Designing a Minibinder for Mini-ribonuclease 3

The target is Mini-ribonuclease 3 from Bacillota: MEQNQAPLCDRGQIQMLAYAYMGDALYDAFVRDRLIRRHPGETAHQLHLRAVRVVRCGAQAKTALGILDSLTPQERDIFRRGRNAKSPTVPKNADVGEYRLATGFEALLGYLHLHGNGERLQEILALCEAQGWEDE

The starting design is a 75-residue minibinder: SKKLIKIYLKLIKKLKKYVKDYPKIFGKEDIEVLKSLKKQAKNIKTEEDMEDFEEWFDNEYEFMESAIDIYEKNQ

This is the structural model for those sequences.
């Protein structure tokens, strides 16, 4: 579903973790849409198990590093700022590198969406899918 | 202690070299973090200052080591 709102001002008033908050939802929705289309006969439970493998921090970290060459310098800057944003907590037993890389990845997605760069967002999401999800 | 701070300053130099060696992963934003870490290390005055610094430093060190490992495994 395309966003129906005017882009936000680019004055830097939105925190990087808020971008990541949005990006988490965007990627989850994208992954679910793609998995449903790929597996039209599967139950919601089966689809959920597939989605978890794709959206977990380790999978997102691998995907983020796999698409670095396809990012513009500005997009790499946003990714690095997002993964450098201070988080009050890191989940117990989480790999710090995976968690921070996933956060930067989500921040990039959220940033593109909230600043009206939906076409570029869709290009990046397509590149992520092309990395291959089920082969982790 | 001054000996421990000296060790951390040497480790921060190692992390700055990672930025140069892995320019696809790291950039100027990471250099700014490392500069801030160095400044905080030089301003440690209390045991609490040392604990706050070590927590931040350990997070950055673990992050940079892990990111390099993941990147190299994806090559």
């Amino acid at each position: 579903m395309e966003q129906n709102q005017a882009p936000l001002c680019d004055r830097g008033q939105i925190q990087m973790l808020a971008y990541a908050y949005m990006g988490d939802a965007l990627y989850d929705a994208f992954v679910r849409d793609r998995l449903i289309r790929r597996h039209p006969g599967e139950t919601a439970h089966q689809l959920h198990l597939r989605a978890v493998r794709v959206v977990r921090c380790g999978a997102q970290a691998k995907t983020a590093l796999g698409i670095l060459d396809s990012l513009t310098p500005q997009e790499r800057d946003i990714f690095r700022r997002g993964r450098n944003a201070k988080s009050p907590t890191v989940p117990k037993n989480a790999d710090v590198g995976e968690y921070r890389l996933a956060t930067g990845f989500e921040a990039l997605l959220g940033y593109l969406h909230l600043h009206g760069n939906g076409e570029r967002l869709q290009e990046i999401l397509a590149l992520c899918e092309a990395q291959g999800w089920e082969d982790e | 202690s001054k000996k421990l701070i000296k060790i951390y300053l040497k480790l921060i130099k190692k992390l700055k070299k990672y930025v140069k060696d892995y320019p696809k992963i790291f950039g100027k934003e990471d250099i700014e973090v490392l500069k801030s870490l160095k400044k905080q290390a030089k301003n440690i005055k209390t045991e609490e200052d040392m604990e706050d610094f070590e927590e931040w430093f350990d997070n950055e060190y673990e992050f940079m080591e892990s990111a390099i490992d993941i990147y190299e495994k994806n090559q």

The target's site is mostly helical. It includes hydrophobic Leu65, Leu68 and Leu101, basic Lys62, Arg80, Arg83 and Arg100, acidic Asp69 and Asp95, and polar Asn84. All structures and outcomes here are computer predictions, not measurements. Each round mutates the binder and compares the result with the working design, the best so far.

What happens with Ser66 to Thr and Ile70 to His? Computed binding goes down sharply, and no reliable pose emerges. In the binder's third helix, Ser66 hydrogen-bonds to the target's Asp95, and Ile70 rests against its Lys62 and Leu65. Polar histidine may suit that greasy patch poorly, though the mutations are not tested separately.

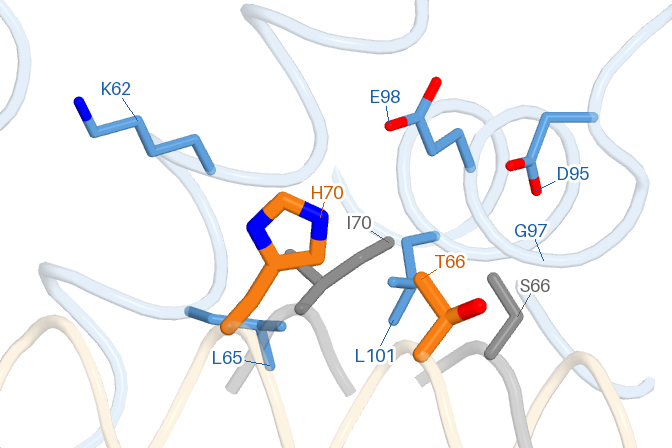
Ile70 to His and Ser66 to Thr near the target's Lys62, Leu65 and Asp95, with old side chains gray, new ones orange and target residues blue. Here and below, any dashes link polar atoms that lie close in one sampled model; the text goes by what most predictions agree on, which may be fewer bonds.

How do Glu29 to Gly, Asp30 to Tyr and Phe63 to Asp fare? They are predicted to be very damaging, leaving the pose uncertain. The second-helix acids Glu29 and Asp30 had formed salt bridges with the target's Arg80 and Arg83, respectively, while third-helix Phe63 lay against its Arg83, Arg100 and Leu101. Losing either the charge pairing or the ring could be responsible.

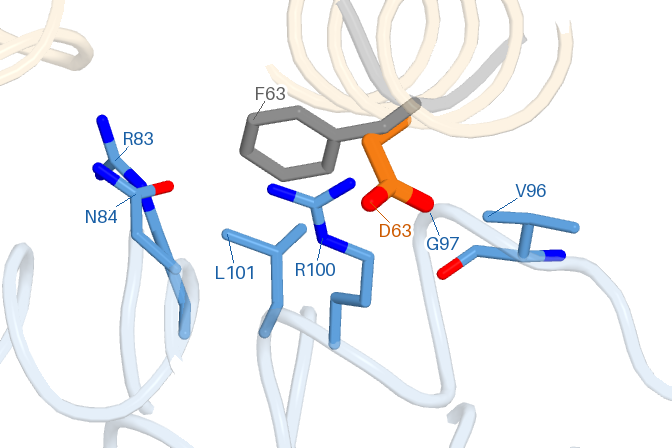
Phe63 to Asp, overlaid on the earlier pose, near the target's Arg83, Arg100 and Leu101.

What about Val33 to Ala and Glu60 to Phe? The pair is predicted to be tolerated, but brings no gain and is not kept. Ala33 loses valine's contact with the target's Asn84, which Phe60 now touches in place of a salt bridge to Arg100. The binder's Trp56 gains the target's Arg100, and its Phe63 leaves Leu101. These changes may offset one another.

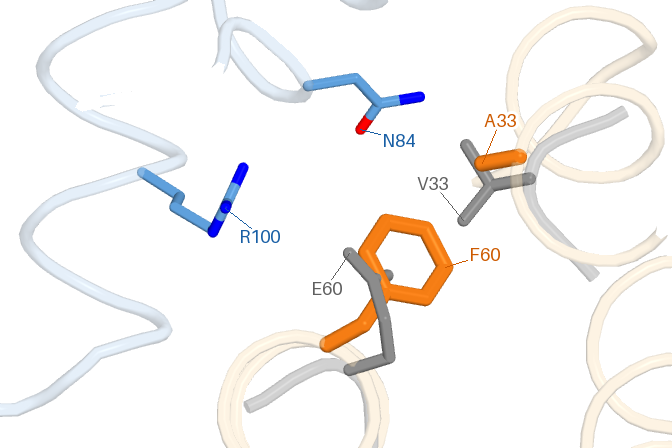
Glu60 to Phe and Val33 to Ala beside the target's Asn84 and Arg100.

What follows from Gly27 to Arg and Tyr71 to Gln? Computed binding goes down steeply, with no dependable pose. Gly27, in a binder loop, only grazed the target's Arg80, where another arginine could be crowded or repelled. Glutamine also removes the ring that lay on the target's Leu65.

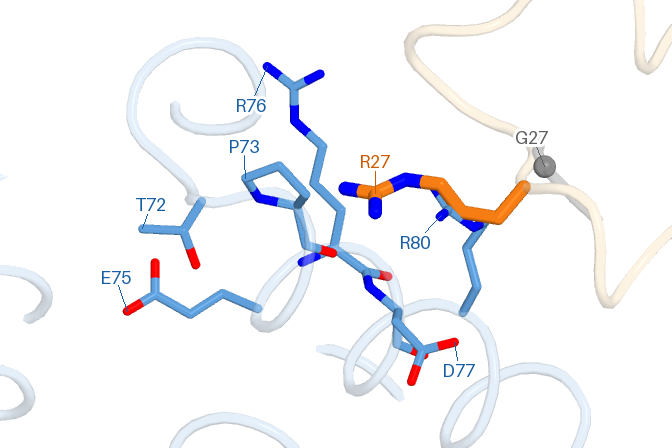
Gly27 to Arg, overlaid on the earlier pose, near the target's Arg76, Asp77 and Arg80.

How does the design respond to Glu29 to Tyr, Phe63 to Tyr and Ala67 to Ser? The set is predicted to be damaging, and the pose shifts. Tyr29 trades a salt bridge with the target's Arg80 for a hydrogen bond, Tyr63 loses its Arg100, and Ser67 only brushes Leu101, where alanine had packed. The binder's Lys24 and Asp30 lose their original salt bridges, and new ones to the target's Arg76 and Lys86 apparently do not compensate.

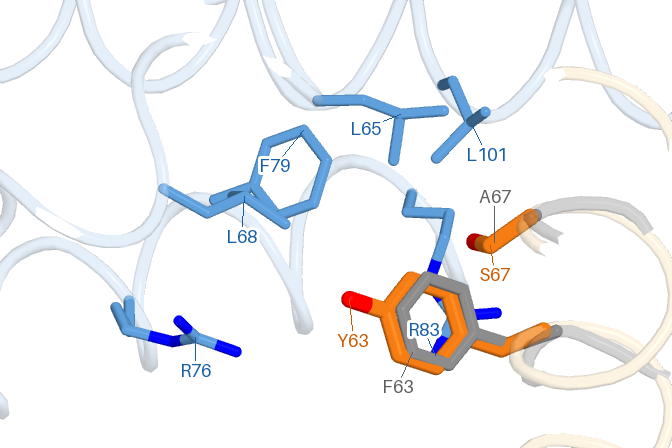
Phe63 to Tyr and Ala67 to Ser, with the old binder overlaid on the new pose, near the target's Leu65, Arg83 and Leu101.

What comes of Lys24 to Asn, Phe26 to Trp and Val33 to Leu? Computed binding goes down. In the binder's loop, Asn24 has a hydrogen bond to the target's Asp69 where lysine had a salt bridge. Trp26 engages the target's Arg80 and Arg83 more closely, but Leu33 leaves its Asn84. The binder's Glu29 also loses its salt bridge, so weaker charge pairing is a plausible cause.

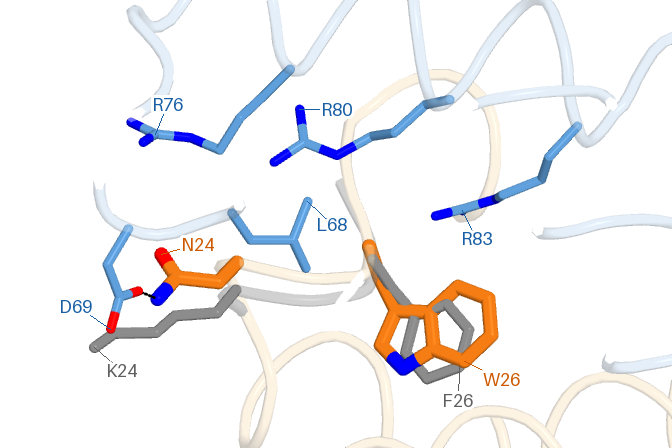
Lys24 to Asn and Phe26 to Trp near the target's Asp69, Arg80 and Arg83.

What happens with Trp56 to Glu, Glu60 to Gln and Asn74 to Leu? Computed binding goes up, and this becomes the working design. In the third helix, Leu74 exchanges a hydrogen bond to the backbone of the target's Lys62 for packing against Lys62 and Leu65. Gln60 holds the target's Arg100 by a hydrogen bond instead of a salt bridge, and Glu56 only skims Lys86, where tryptophan had packed. Added hydrophobic contact may explain the gain, but the credit belongs to the set.

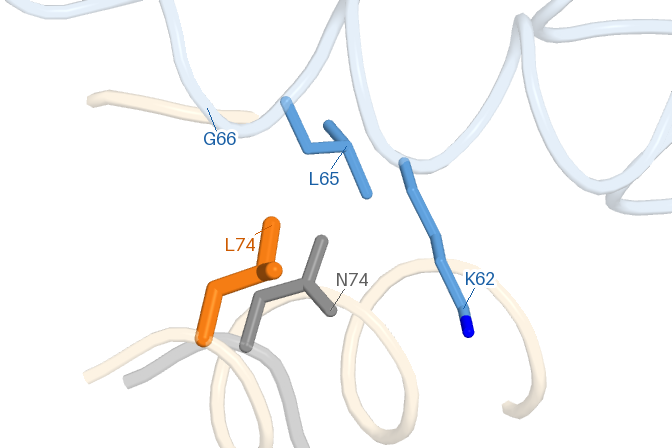
Asn74 to Leu beside the target's Lys62, Leu65 and Gly66.

How do Ile25 to Leu and Glu32 to Asp fare? Computed binding holds level, and neither is carried forward. Leu25, in the loop, reaches the target's Leu65 and keeps a backbone hydrogen bond to Arg83 while losing the one to Arg80. Binder position 32 has no lasting target contact either way.

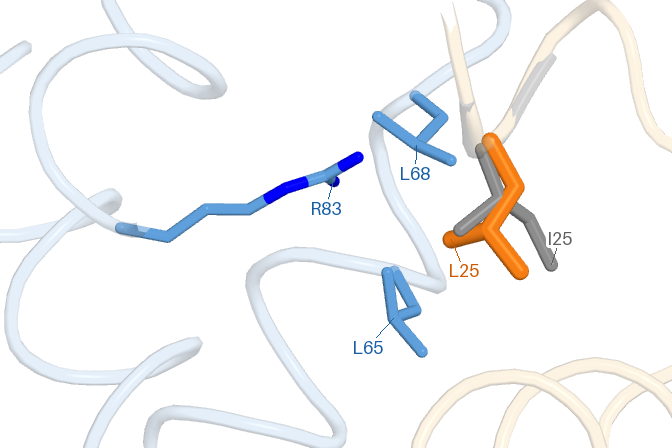
Ile25 to Leu near the target's Leu65, Leu68 and Arg83.

What about Lys24 to Glu, Phe26 to Leu and Ser66 to Asn? Together they are predicted to be severely damaging, and the binder adopts a different pose. Glu24 and Leu26 have no stable target contacts, and Asn66 is no longer bonded to the target's Asp95. Replacing the positive partner of the target's Asp69 with a like charge may contribute.

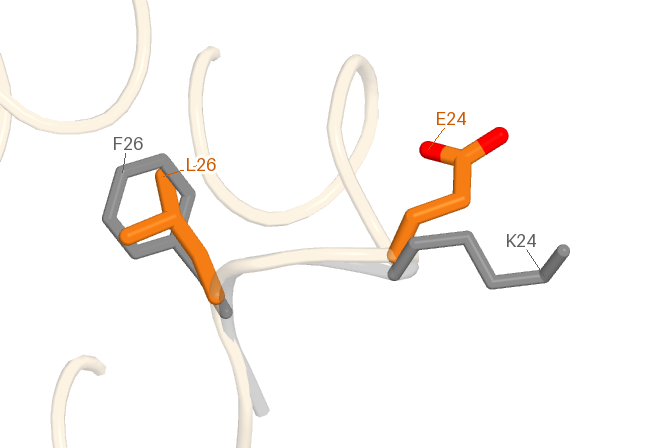
Lys24 to Glu and Phe26 to Leu, with the old binder overlaid on the new pose.

What follows from Lys17 to Gln and Ile25 to Leu? The pair is predicted to be advantageous, and both enter the working design. Leu25 again adds packing on the target's Leu65, while position 17, in the binder's first helix, has no steady contact before or after. Since Leu25 brought no gain alongside Asp32, the contacts do not fully explain this result.

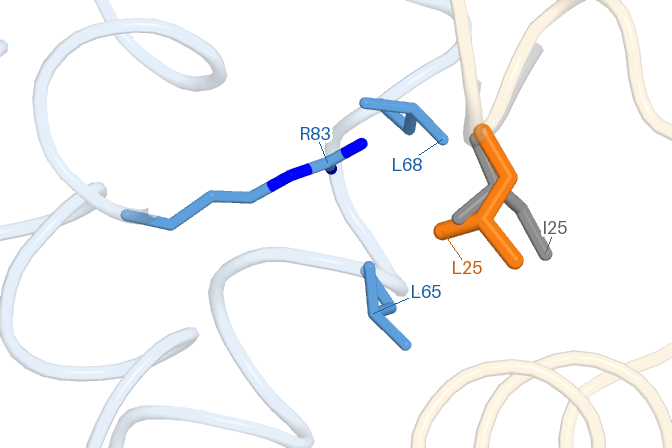
Ile25 to Leu beside the target's Leu65, Leu68 and Arg83.

How does the design respond to Ser36 to Ala, Ile44 to Val and Tyr71 to Trp? Computed binding is essentially unchanged, so the working design stands. Trp71 covers the target's Leu65 and Leu68 as tyrosine does, and the other two positions make no consistent target contact.

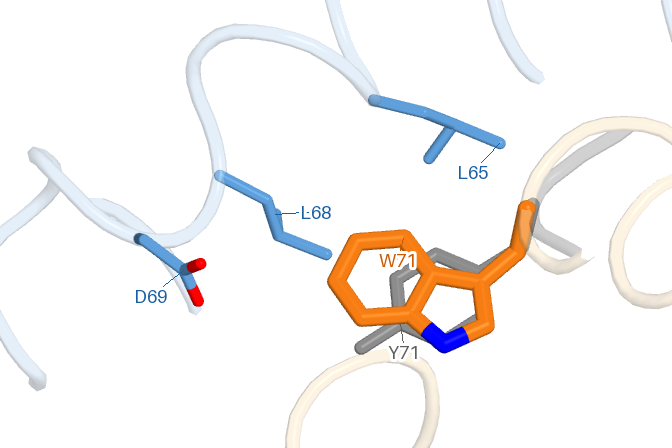
Tyr71 to Trp near the target's Leu65, Leu68 and Asp69.

What comes of Lys24 to Arg, Asn59 to Arg and Ile70 to Thr? Computed binding goes down heavily, and the binder cannot be placed reliably. Arg24 preserves the charge that paired with the target's Asp69, but Arg59 puts a positive charge where asparagine hydrogen-bonded to its Arg100. Thr70 offers less hydrophobic surface to the target's Lys62 and Leu65. Any of these could matter.

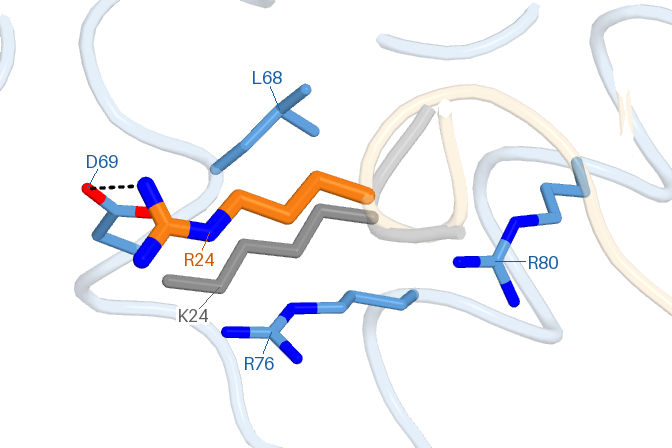
Lys24 to Arg near the target's Asp69, Arg76 and Arg80.

What happens with Phe26 to Tyr, Gln60 to Tyr and Ser66 to Thr? These are predicted to be tolerated, without being adopted. Tyr26 stays peripheral, and Tyr60 leans on the target's Arg100 while hydrogen-bonding to its Asn84. Thr66 swaps the bond to the target's Asp95 for contact with Gly97. Tolerance of threonine here suggests that His70 was the larger problem in the first round.

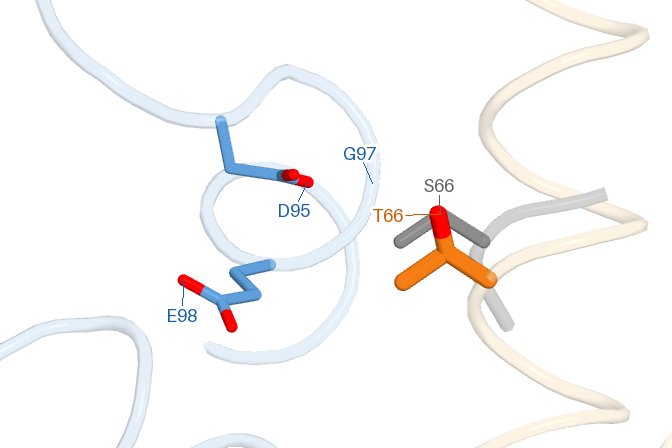
Ser66 to Thr near the target's Asp95, Gly97 and Glu98.

How do Tyr8 to Lys and Tyr71 to Trp fare? Computed binding stays about the same, and neither is kept. First-helix position 8 has no regular target partner. Trp71 preserves the packing on the target's Leu65 and Leu68, although the binder's Ile70 loses touch with Lys62.

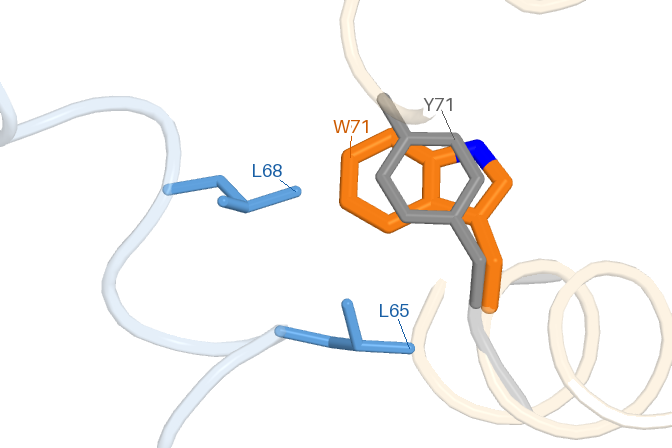
Tyr71 to Trp beside the target's Leu65 and Leu68.

What about Leu25 to Ile and Leu74 to Asn? Restoring these starting residues is predicted to be damaging. Both positions give up packing on the target's Leu65, while hydrogen bonds to its Arg80 and the Lys62 backbone return. This suggests that hydrophobic cover is worth more here than those bonds, without separating the two leucines' contributions.

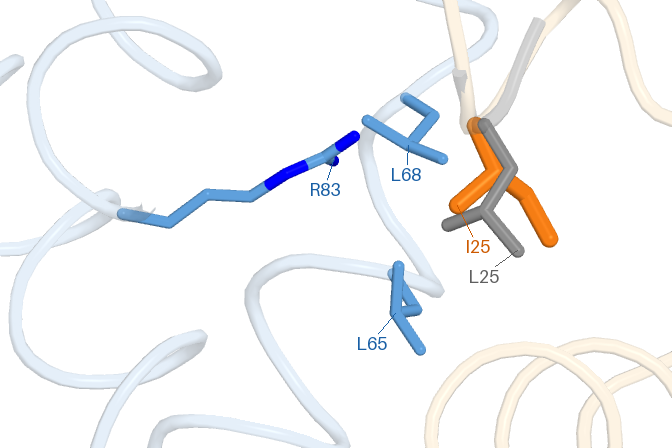
Leu25 to Ile near the target's Leu65, Leu68 and Arg83.

What follows from Asp30 to Gly, Phe63 to Ala and Ser66 to Arg? The set is predicted to be highly damaging, with no trustworthy pose. It removes both the acid and the ring that meet the target's Arg83, and puts a long side chain where small serine met its Asp95. Glycine may also loosen the binder's second helix.

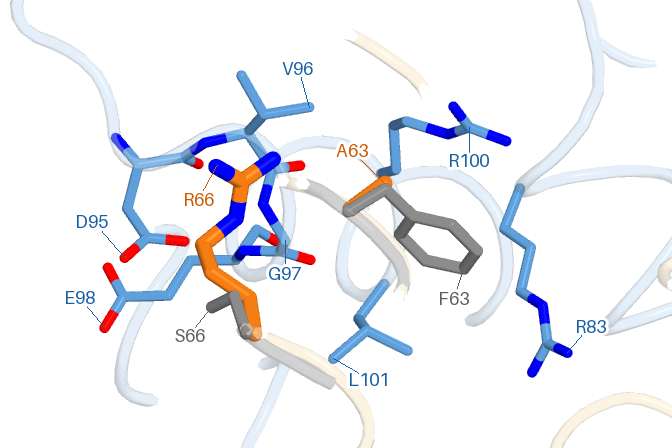
Phe63 to Ala and Ser66 to Arg, overlaid on the earlier pose, near the target's Arg83, Asp95, Arg100 and Leu101.

What comes of Leu4 to Glu and Tyr71 to Trp? Computed binding shows no real change, and the working design stays. First-helix position 4 makes no sustained target contact, and Trp71 again lies on the target's Leu65 and Leu68, so either ring appears to serve.

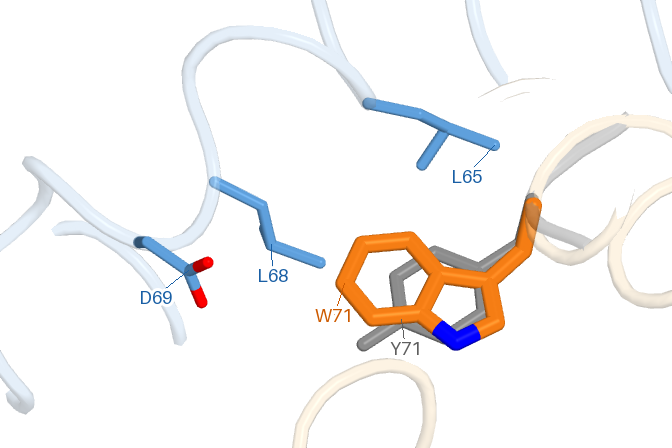
Tyr71 to Trp beside the target's Leu65, Leu68 and Asp69.

The best design carries Lys17 to Gln, Ile25 to Leu, Trp56 to Glu, Glu60 to Gln and Asn74 to Leu. Its predicted binding is far better than the starting design's, and its interface is modelled with confidence.

Its sequence is: SKKLIKIYLKLIKKLKQYVKDYPKLFGKEDIEVLKSLKKQAKNIKTEEDMEDFEEEFDNQYEFMESAIDIYEKLQ

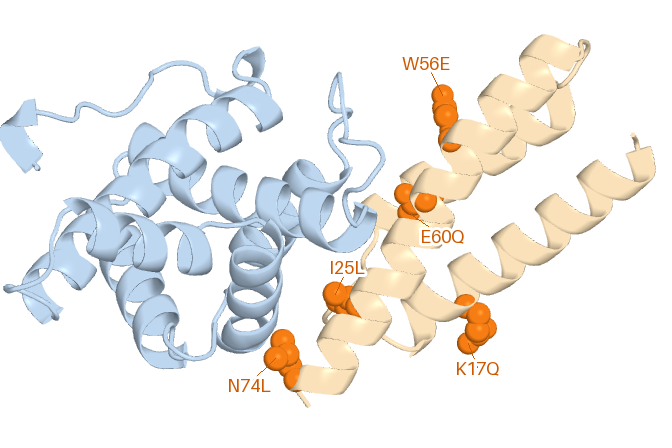
The whole final complex, with the target pale blue, the binder pale orange and side chains that differ from the start as orange spheres.

The predictions favor hydrophobic cover around the target's Leu65, supplied by the binder's Leu25, Ile70, Leu74 and tyrosine or tryptophan at 71. They also favor Phe63 against the target's Arg83, Arg100 and Leu101, with Ala67 alongside. Complementary charges complete the interface: the binder's Lys24 meets Asp69, and its Glu29 and Asp30 meet Arg80 and Arg83. Neutral, polar Asn59 suits the target's Arg100, while binder position 60 accepts several chemistries and position 66 accepts small serine or threonine.

Although the evidence comes from combined mutations, the predictions argue against removing the ring at binder position 63, placing small or polar replacements at 70, 71 or 74, breaking those salt bridges, or adding positive charge beside the target's arginines.